The starting design is a minibinder of 73 residues, and modelling cannot say with confidence where it sits on its target, an ArsR-family DNA-binding transcriptional regulator from Cohaesibacter, or possibly one domain of that protein. Every structure and binding effect described here is computed, and none has been measured.

Target sequence: MNNDATIITKDRERAPQDLAPLNACEQVDALSRLSALSQPTRLEAFRILARAGQTGMRAGELARELATRHNTLSTHLAILQNAGLIRSERGGRNVTYFIEPGGLEALLLFLDQTCRKMIPACEQPEGVSRARENCSEEAQ

Starting binder: SSEWAKESRAEARELAKRFDSEEKREAFLAKVERLIDRLKKLFDNQQNNQQAPEFALGLLEAAINYLASKMLS

A model of the two together, with the target as the first chain:
């Protein structure tokens, strides 16, 4: 009979991955995703799929929501899919579309890195690391 | 003032109520604020463009819903 007041369950922790700068291929991929989203029908399709979440939406329903013919929609969805923004699954004769998590996360990371370039160093604490390091480390 | 930023903040705050920890709520809302700030700077630094509010709202809506769904599951 175990009367220990607490079974201390150590959370199995994974170190959060360090923030890594985007390489040139990742920046090109992010710009491709932005280009794919800059067309009104594709942007609206993307918004509809985001609201559908993990349920997704079948191709026929998506065409009806957009008031768009199936082959025109198919071209738009291919562009989004090639940019890595959406994915599809075939279930019998139906094709269901979903947001592609990796593509959206990569785009969000690109936006985060853009902000870091506009803010010198990490955060801008008032006159702390920049002034101190310049005074003490440089022998000029 | 930007109407898309106000709408995005309102949606994010509502979704944040679903999180089970203050740390997750703060992390989620901080990400949303950074995205809003970056989109404002991007559009301010480029040509002003009447398509920018629709693009910003669409992207933020998708990101907010996806991030919330991922953090809740």

Each round edits the best design so far, which we call the template, and is compared with it. Edits are always made in the binder.

Round 1 tries R38E, in the binder's second helix. The R38E variant is predicted to be a weaker binder than the template. The edit reverses a charge, replacing long, positive arginine with shorter, negative glutamate. Neither version has a dependable position on the target, so there are no contacts to explain the loss. We keep Arg38.

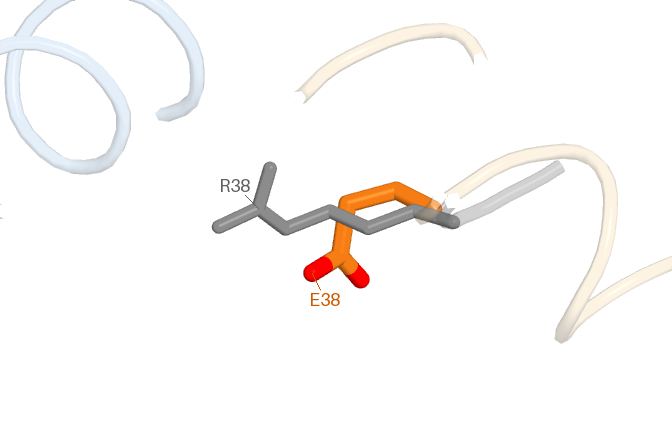
R38E with the old binder laid onto the new pose, the old side chain gray and the new one orange; target residues, blue in these close-ups, are too distant to be drawn here. In every panel, a dashed line is a polar contact in that particular model; the text follows the consensus of the predictions, so the two can differ.

Round 2 tries E61L, in the third helix. According to the prediction, E61L makes the binder worse at holding the target. Leucine is comfortable in a helix, but it cannot form salt bridges or side-chain hydrogen bonds as glutamate can. With the placement still uncertain, we cannot tell whether that is the cause. Glu61 stays.

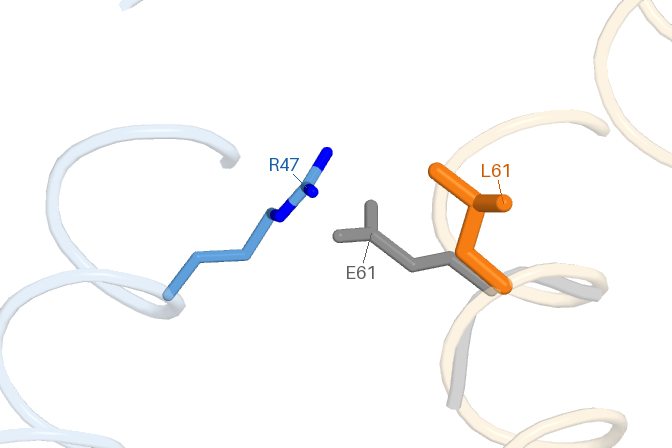
E61L, with the old binder laid onto the new pose and the target's Arg47 drawn.

Round 3 combines L35F+A63Y, in the second and third helices respectively. The variant's modelled grip on the target is looser than before. Both edits bring in an aromatic ring, and alanine to tyrosine is an especially large gain in volume. Crowding is conceivable, but no reliable complex emerges to show it, and we cannot separate the two effects. Both edits are dropped.

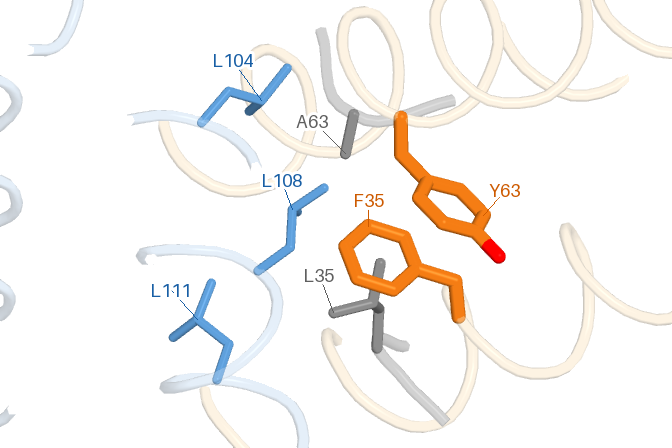
L35F+A63Y with the target's Leu104, Leu108 and Leu111.

Round 4 tests Y66W, in the third helix. This variant is computed to be a weaker binder than the template. Tryptophan offers a broader aromatic surface but gives up tyrosine's hydroxyl. The binder's position remains unresolved, leaving the result without a structural explanation. The template is still the starting design.

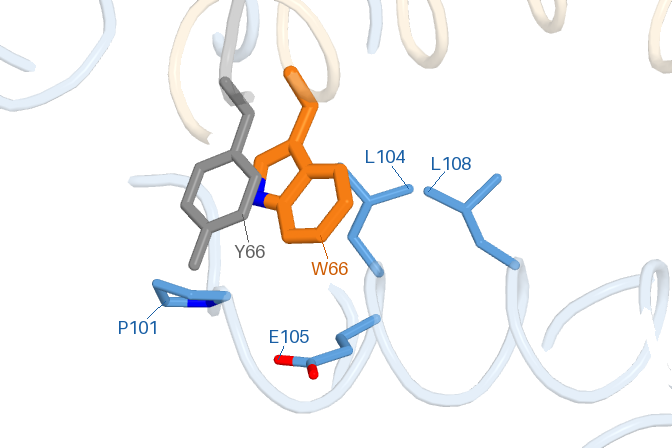
Y66W with the target's Pro101, Leu104, Glu105 and Leu108.

Round 5 pairs R38T+F43L, both in the second helix. In the prediction, the pair leaves the binder about as good at holding the target as it was. We do now have contacts to read: the binder's Thr38 rests against the target's Leu111 and Cys115, while its Leu43 makes no consistent contact with the target. A neutral result can mean that neither edit matters or that their effects cancel. The pair is not adopted.

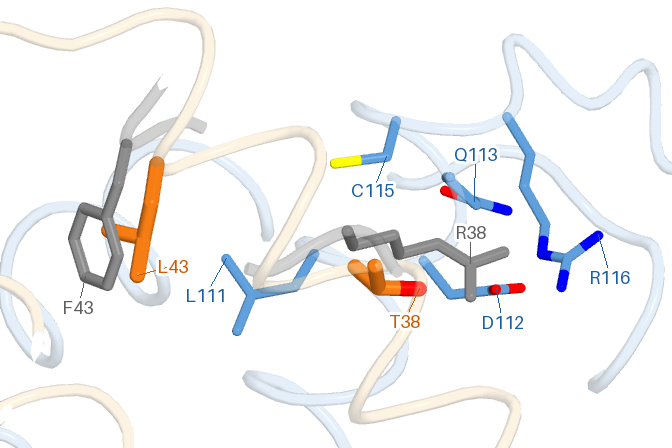
R38T+F43L with the target's Leu111, Asp112, Gln113, Cys115 and Arg116.

Round 6 tests R38T alone. The variant's predicted grip is far tighter than before. Where the Arg38 design had no settled position, Thr38 again lies against the target's Leu111 and Cys115. Threonine is short and uncharged, with a methyl group suited to nonpolar neighbours. Since both arginine and glutamate do worse, a reasonable inference is that this spot disfavors a long, charged side chain of either sign.

We can also reread round 5: F43L erases the benefit of R38T. Target contacts do not explain this, though Phe43 may support the binder's own fold. R38T enters the template.

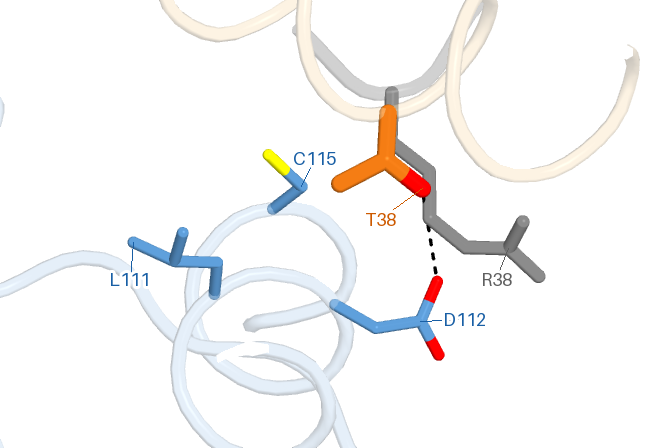
R38T, with the old binder laid onto the new pose and the target's Leu111, Asp112 and Cys115 drawn.

Round 7 brings L42D+Q46N, further along the second helix. This variant is predicted to be a far weaker binder than the template. The binder's Leu42 had been nestled against the target's Leu111 and Cys115, whereas its Gln46 had no lasting partner there. After the edits, the complex is no longer well defined. Putting a carboxylate against nonpolar side chains is costly, which makes L42D the likelier culprit, but it is not tested alone. Both edits are discarded.

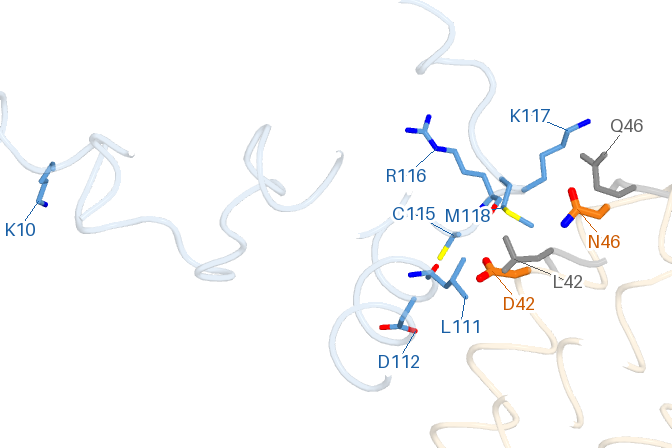
L42D+Q46N with target residues including Leu111, Asp112, Cys115, Arg116 and Met118.

Round 8 tries L59Y, in the third helix. According to the prediction, L59Y makes the binder much worse at holding the target. The binder's Leu59 only grazes a cluster of target leucines, Leu43, Leu104, Leu107, Leu108 and Leu111, and with tyrosine the binder has no reliable placement. Light contact need not mean spare room. The rigid ring may not fit, and its hydroxyl would find little to bond with among leucines. We retain Leu59.

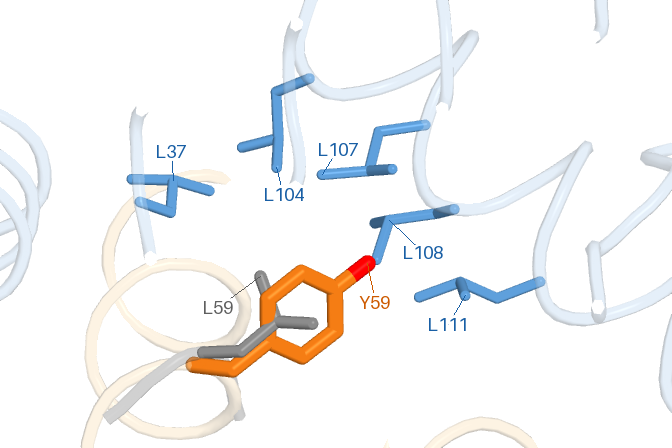
L59Y laid onto the template's pose, with the target's Leu37, Leu104, Leu107, Leu108 and Leu111.

Round 9 tests T38W. The variant's computed grip is far looser than before. The fit of threonine against the target's Leu111 and Cys115 gives way to an uncertain arrangement. Tryptophan is uncharged, so removing charge is evidently not enough. Arginine, glutamate and tryptophan are all larger than threonine, which suggests that position 38 has room only for a compact side chain. Thr38 remains.

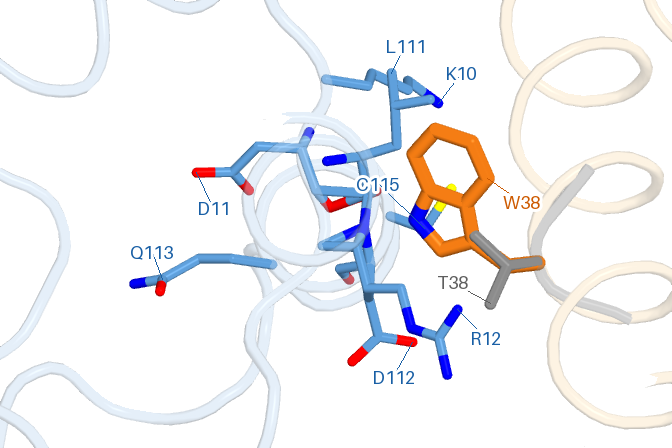
T38W laid onto the template's pose, with target residues including Leu111, Asp112, Gln113 and Cys115.

Round 10 tries K41G, in the second helix. The K41G variant is modelled as a much weaker binder than the template. The binder's Lys41 leans on the target's Cys115, a reminder that lysine has a hydrocarbon stem as well as a charge. With glycine, the model cannot place the binder securely. Glycine both removes the side chain and tends to destabilize helices, and either effect could be responsible. Lys41 is kept.

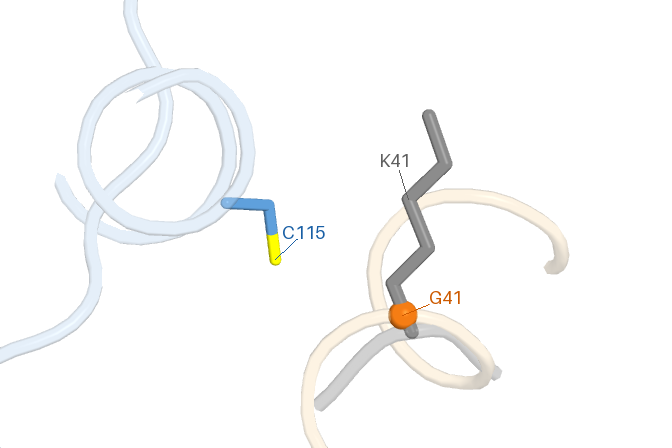
K41G laid onto the template's pose, with the target's Cys115.

Round 11 tries F55I, in the third helix. According to the prediction, F55I makes the binder no better or worse at holding the target. The binder's Phe55 sits against the target's Leu34 and Leu37, while isoleucine just brushes the target's Leu37, Ser38 and Leu43. Lighter contact comes at no clear cost, so a nonpolar side chain seems sufficient here, with or without a ring. As nothing is gained, Phe55 stays.

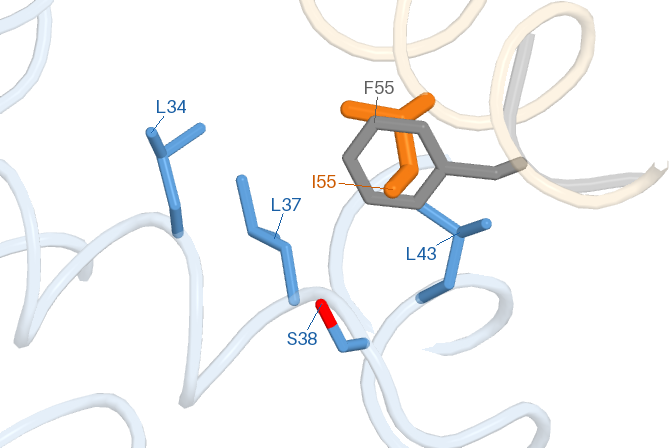
F55I with the target's Leu34, Leu37, Ser38 and Leu43.

Round 12 tests F55Y. This variant's predicted grip is much looser than before. The only addition is a hydroxyl, yet the packing against the target's Leu34 and Leu37 is replaced by an unresolved pose. Given that phenylalanine and isoleucine both serve, the site probably rejects the extra length or the burial of a polar group. The edit is set aside.

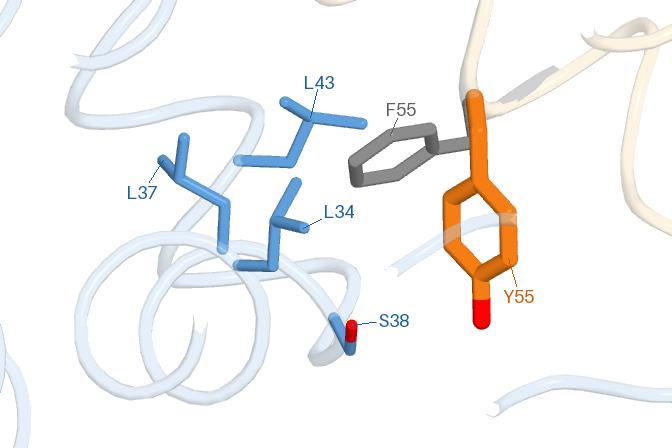
F55Y laid onto the template's pose, with the target's Leu34, Leu37, Ser38 and Leu43.

Round 13 tries A62I, in the third helix. The A62I variant is predicted to be a stronger binder than the template. Alanine contacts the target's Phe46, and isoleucine keeps that contact while also reaching the target's Arg47 and Leu104. The added hydrocarbon plausibly fills space that alanine left empty.

The binder also shifts. Its Leu35 now meets the target's Leu111. Its Thr38 trades packing on the target's Cys115 for Thr114 and forms a hydrogen bond to the backbone of Leu111. Meanwhile, the binder's Leu42 leaves the target's Leu111 and Cys115. The gain may therefore reflect the whole rearrangement. A62I joins R38T in the template.

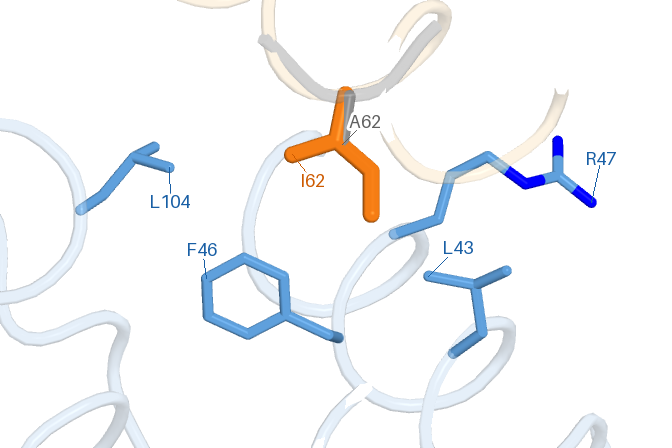
A62I, with the old binder laid onto the new pose and the target's Leu43, Phe46, Arg47 and Leu104 drawn.

Round 14 combines L39I+Y66V, in the second and third helices. In the prediction, these edits make the binder far worse at holding the target. Beforehand, the binder's Leu39 makes only glancing contact with the target's Leu111, while its Tyr66 lies against the target's Leu104 and Glu105 and hydrogen bonds to that glutamate. Afterwards, no dependable pose remains. Valine has neither tyrosine's reach nor its hydroxyl, and tryptophan in round 4 also lacked that hydroxyl. This hints that tyrosine's particular chemistry matters, although L39I may share the blame. Neither edit is kept.

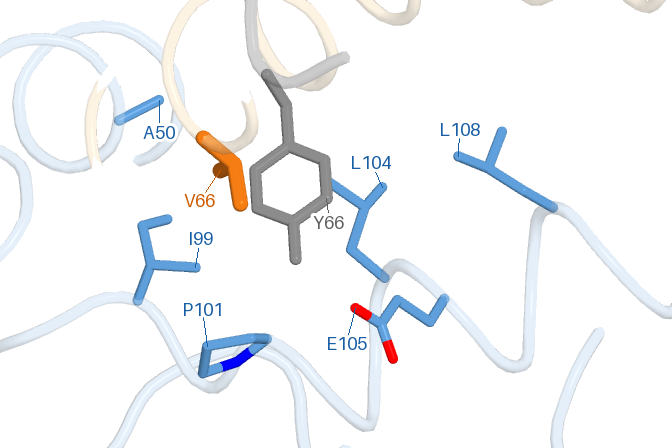
Y66V with target residues including Pro101, Leu104, Glu105 and Leu108.

Round 15 pairs K31R+A63V, again in the second and third helices. The variant's modelled grip is tighter than before. The binder's Lys31 scarcely reaches the target's Asp112, but arginine, with its broad charged tip, forms a salt bridge with it. At binder position 63, alanine contacts the target's Leu108, and valine extends this to Leu107 and Leu111. Compared with the tyrosine tried in round 3, valine is a modest enlargement, which may suit this leucine patch.

The binder shifts again, bringing its Leu35 against the target's Asp112, its Leu42 against Phe110 and its Leu59 against Leu34. We cannot divide the credit between the edits, and both enter the template.

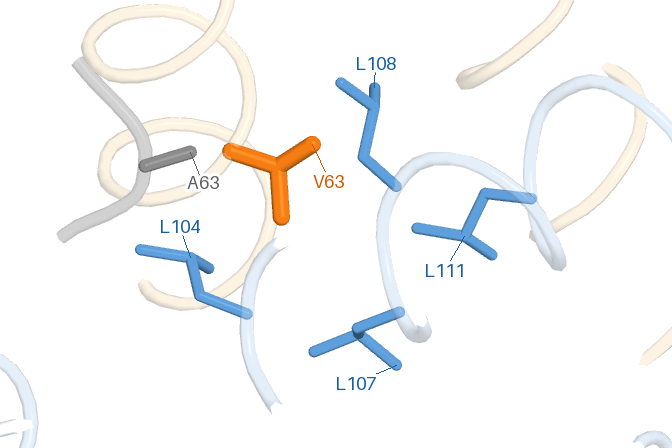
A63V with the target's Leu104, Leu107, Leu108 and Leu111.

Round 16 tests K24V+L72N, in the second helix and at the end of the third. This variant is computed to be a far weaker binder than the template. Neither position holds a steady contact with the target, before or after. Even so, the binder moves, separating its Thr38 from the target's Thr114 and its Leu59 from the target's Leu34. Contacts at the edited sites cannot explain this. Valine and asparagine favor helices less than the residues they replace, so an effect on the fold is possible. The template is unchanged.

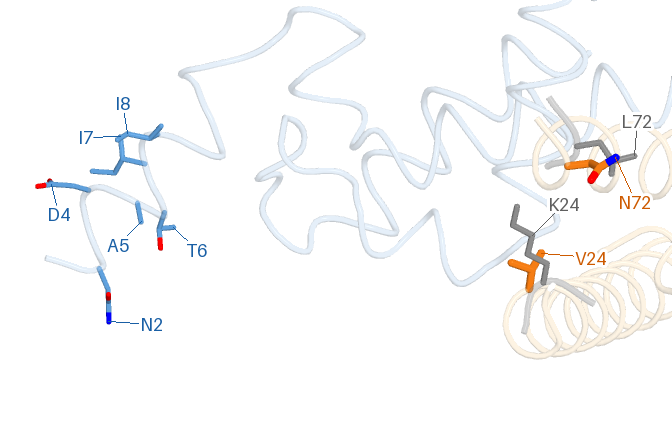
K24V+L72N with the target's Asn2, Asp4, Ala5, Thr6, Ile7 and Ile8.

Round 17 tries L67M+K70E, both in the third helix. According to the prediction, the pair makes the binder much worse at holding the target. Methionine at position 67 makes fuller contact with the target's Leu108 than leucine did. However, the binder's Lys70 had a salt bridge with the target's Glu105, and Glu70 puts a negative charge beside it instead. As the binder shifts, its Leu42, Leu59 and Val63 lose contact with the target's Phe110, Leu34 and Leu111, respectively. Repulsion is the likeliest cause, though neither edit is isolated. Both are dropped.

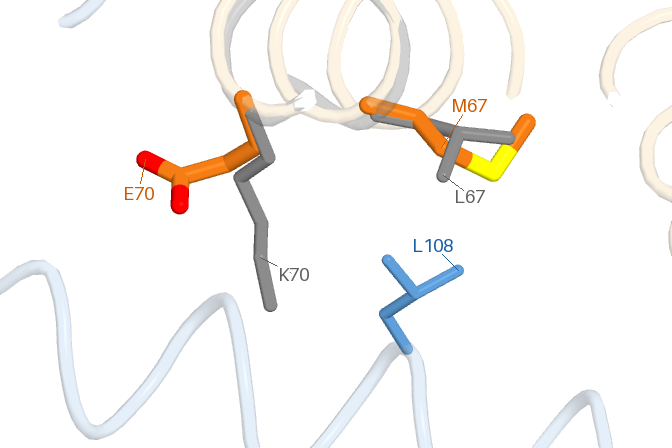
L67M+K70E, with the old binder laid onto the new pose and the target's Leu108 drawn.

The best design overall is the template from round 15, carrying K31R+R38T+A62I+A63V. It is predicted to bind far better than the start, and its interface is modelled with confidence.

Final binder: SSEWAKESRAEARELAKRFDSEEKREAFLARVERLIDTLKKLFDNQQNNQQAPEFALGLLEIVINYLASKMLS

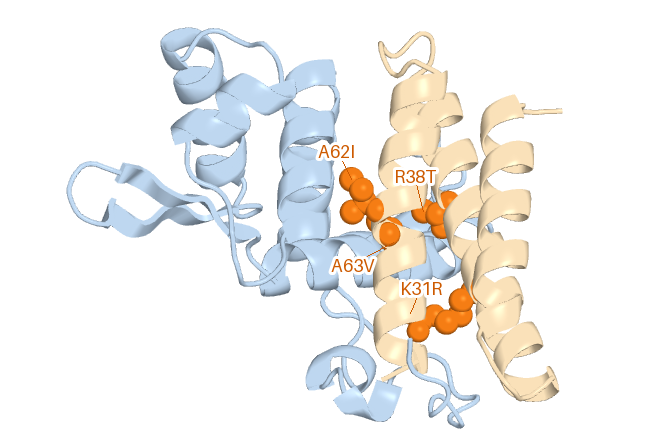
The whole final complex, with the target pale blue, the binder pale orange and the side chains that differ from the start shown as orange spheres.

What does this target want from a binder? The predictions favor two helices that cover its nonpolar helical surface with closely fitted side chains. On the binder's second helix, position 38 suits a small residue such as threonine, which packs against the target's Leu111 and Thr114 and hydrogen bonds to the backbone of Leu111 and Cys115. On either side, the binder's Leu35 meets the target's Leu108, Leu111 and Asp112, and its Leu42 meets Phe110 and Met118.

On the third helix, the predictions favor phenylalanine or isoleucine at 55, near the target's Leu37 and Ser38, and leucine at 59, against the target's Leu34. Medium-sized branched residues suit positions 62 and 63: the binder's Ile62 lies on the target's Phe46 and Arg47, and its Val63 on Leu107, Leu108 and Leu111. The binder's Tyr66 covers the target's Leu104 and Leu108 while hydrogen bonding to Glu105.

Around this core, the modelled interface pairs opposite charges. The binder's Arg31 and Arg34 form salt bridges with the target's Asp112, although Arg34 also lies near the target's positive Arg116. The binder's Glu61 pairs with the target's Arg47 and Arg51, and its Lys70 with the target's Glu105.

The predictions argue against large or charged side chains at binder position 38, tyrosine at 55 or 59, and glycine at 41. Less certainly, since these were tried in pairs, they disfavor an acid at 42 or 70. They also advise care with positions such as 24, 43 and 72, where edits can lower predicted binding without any steady contact with the target.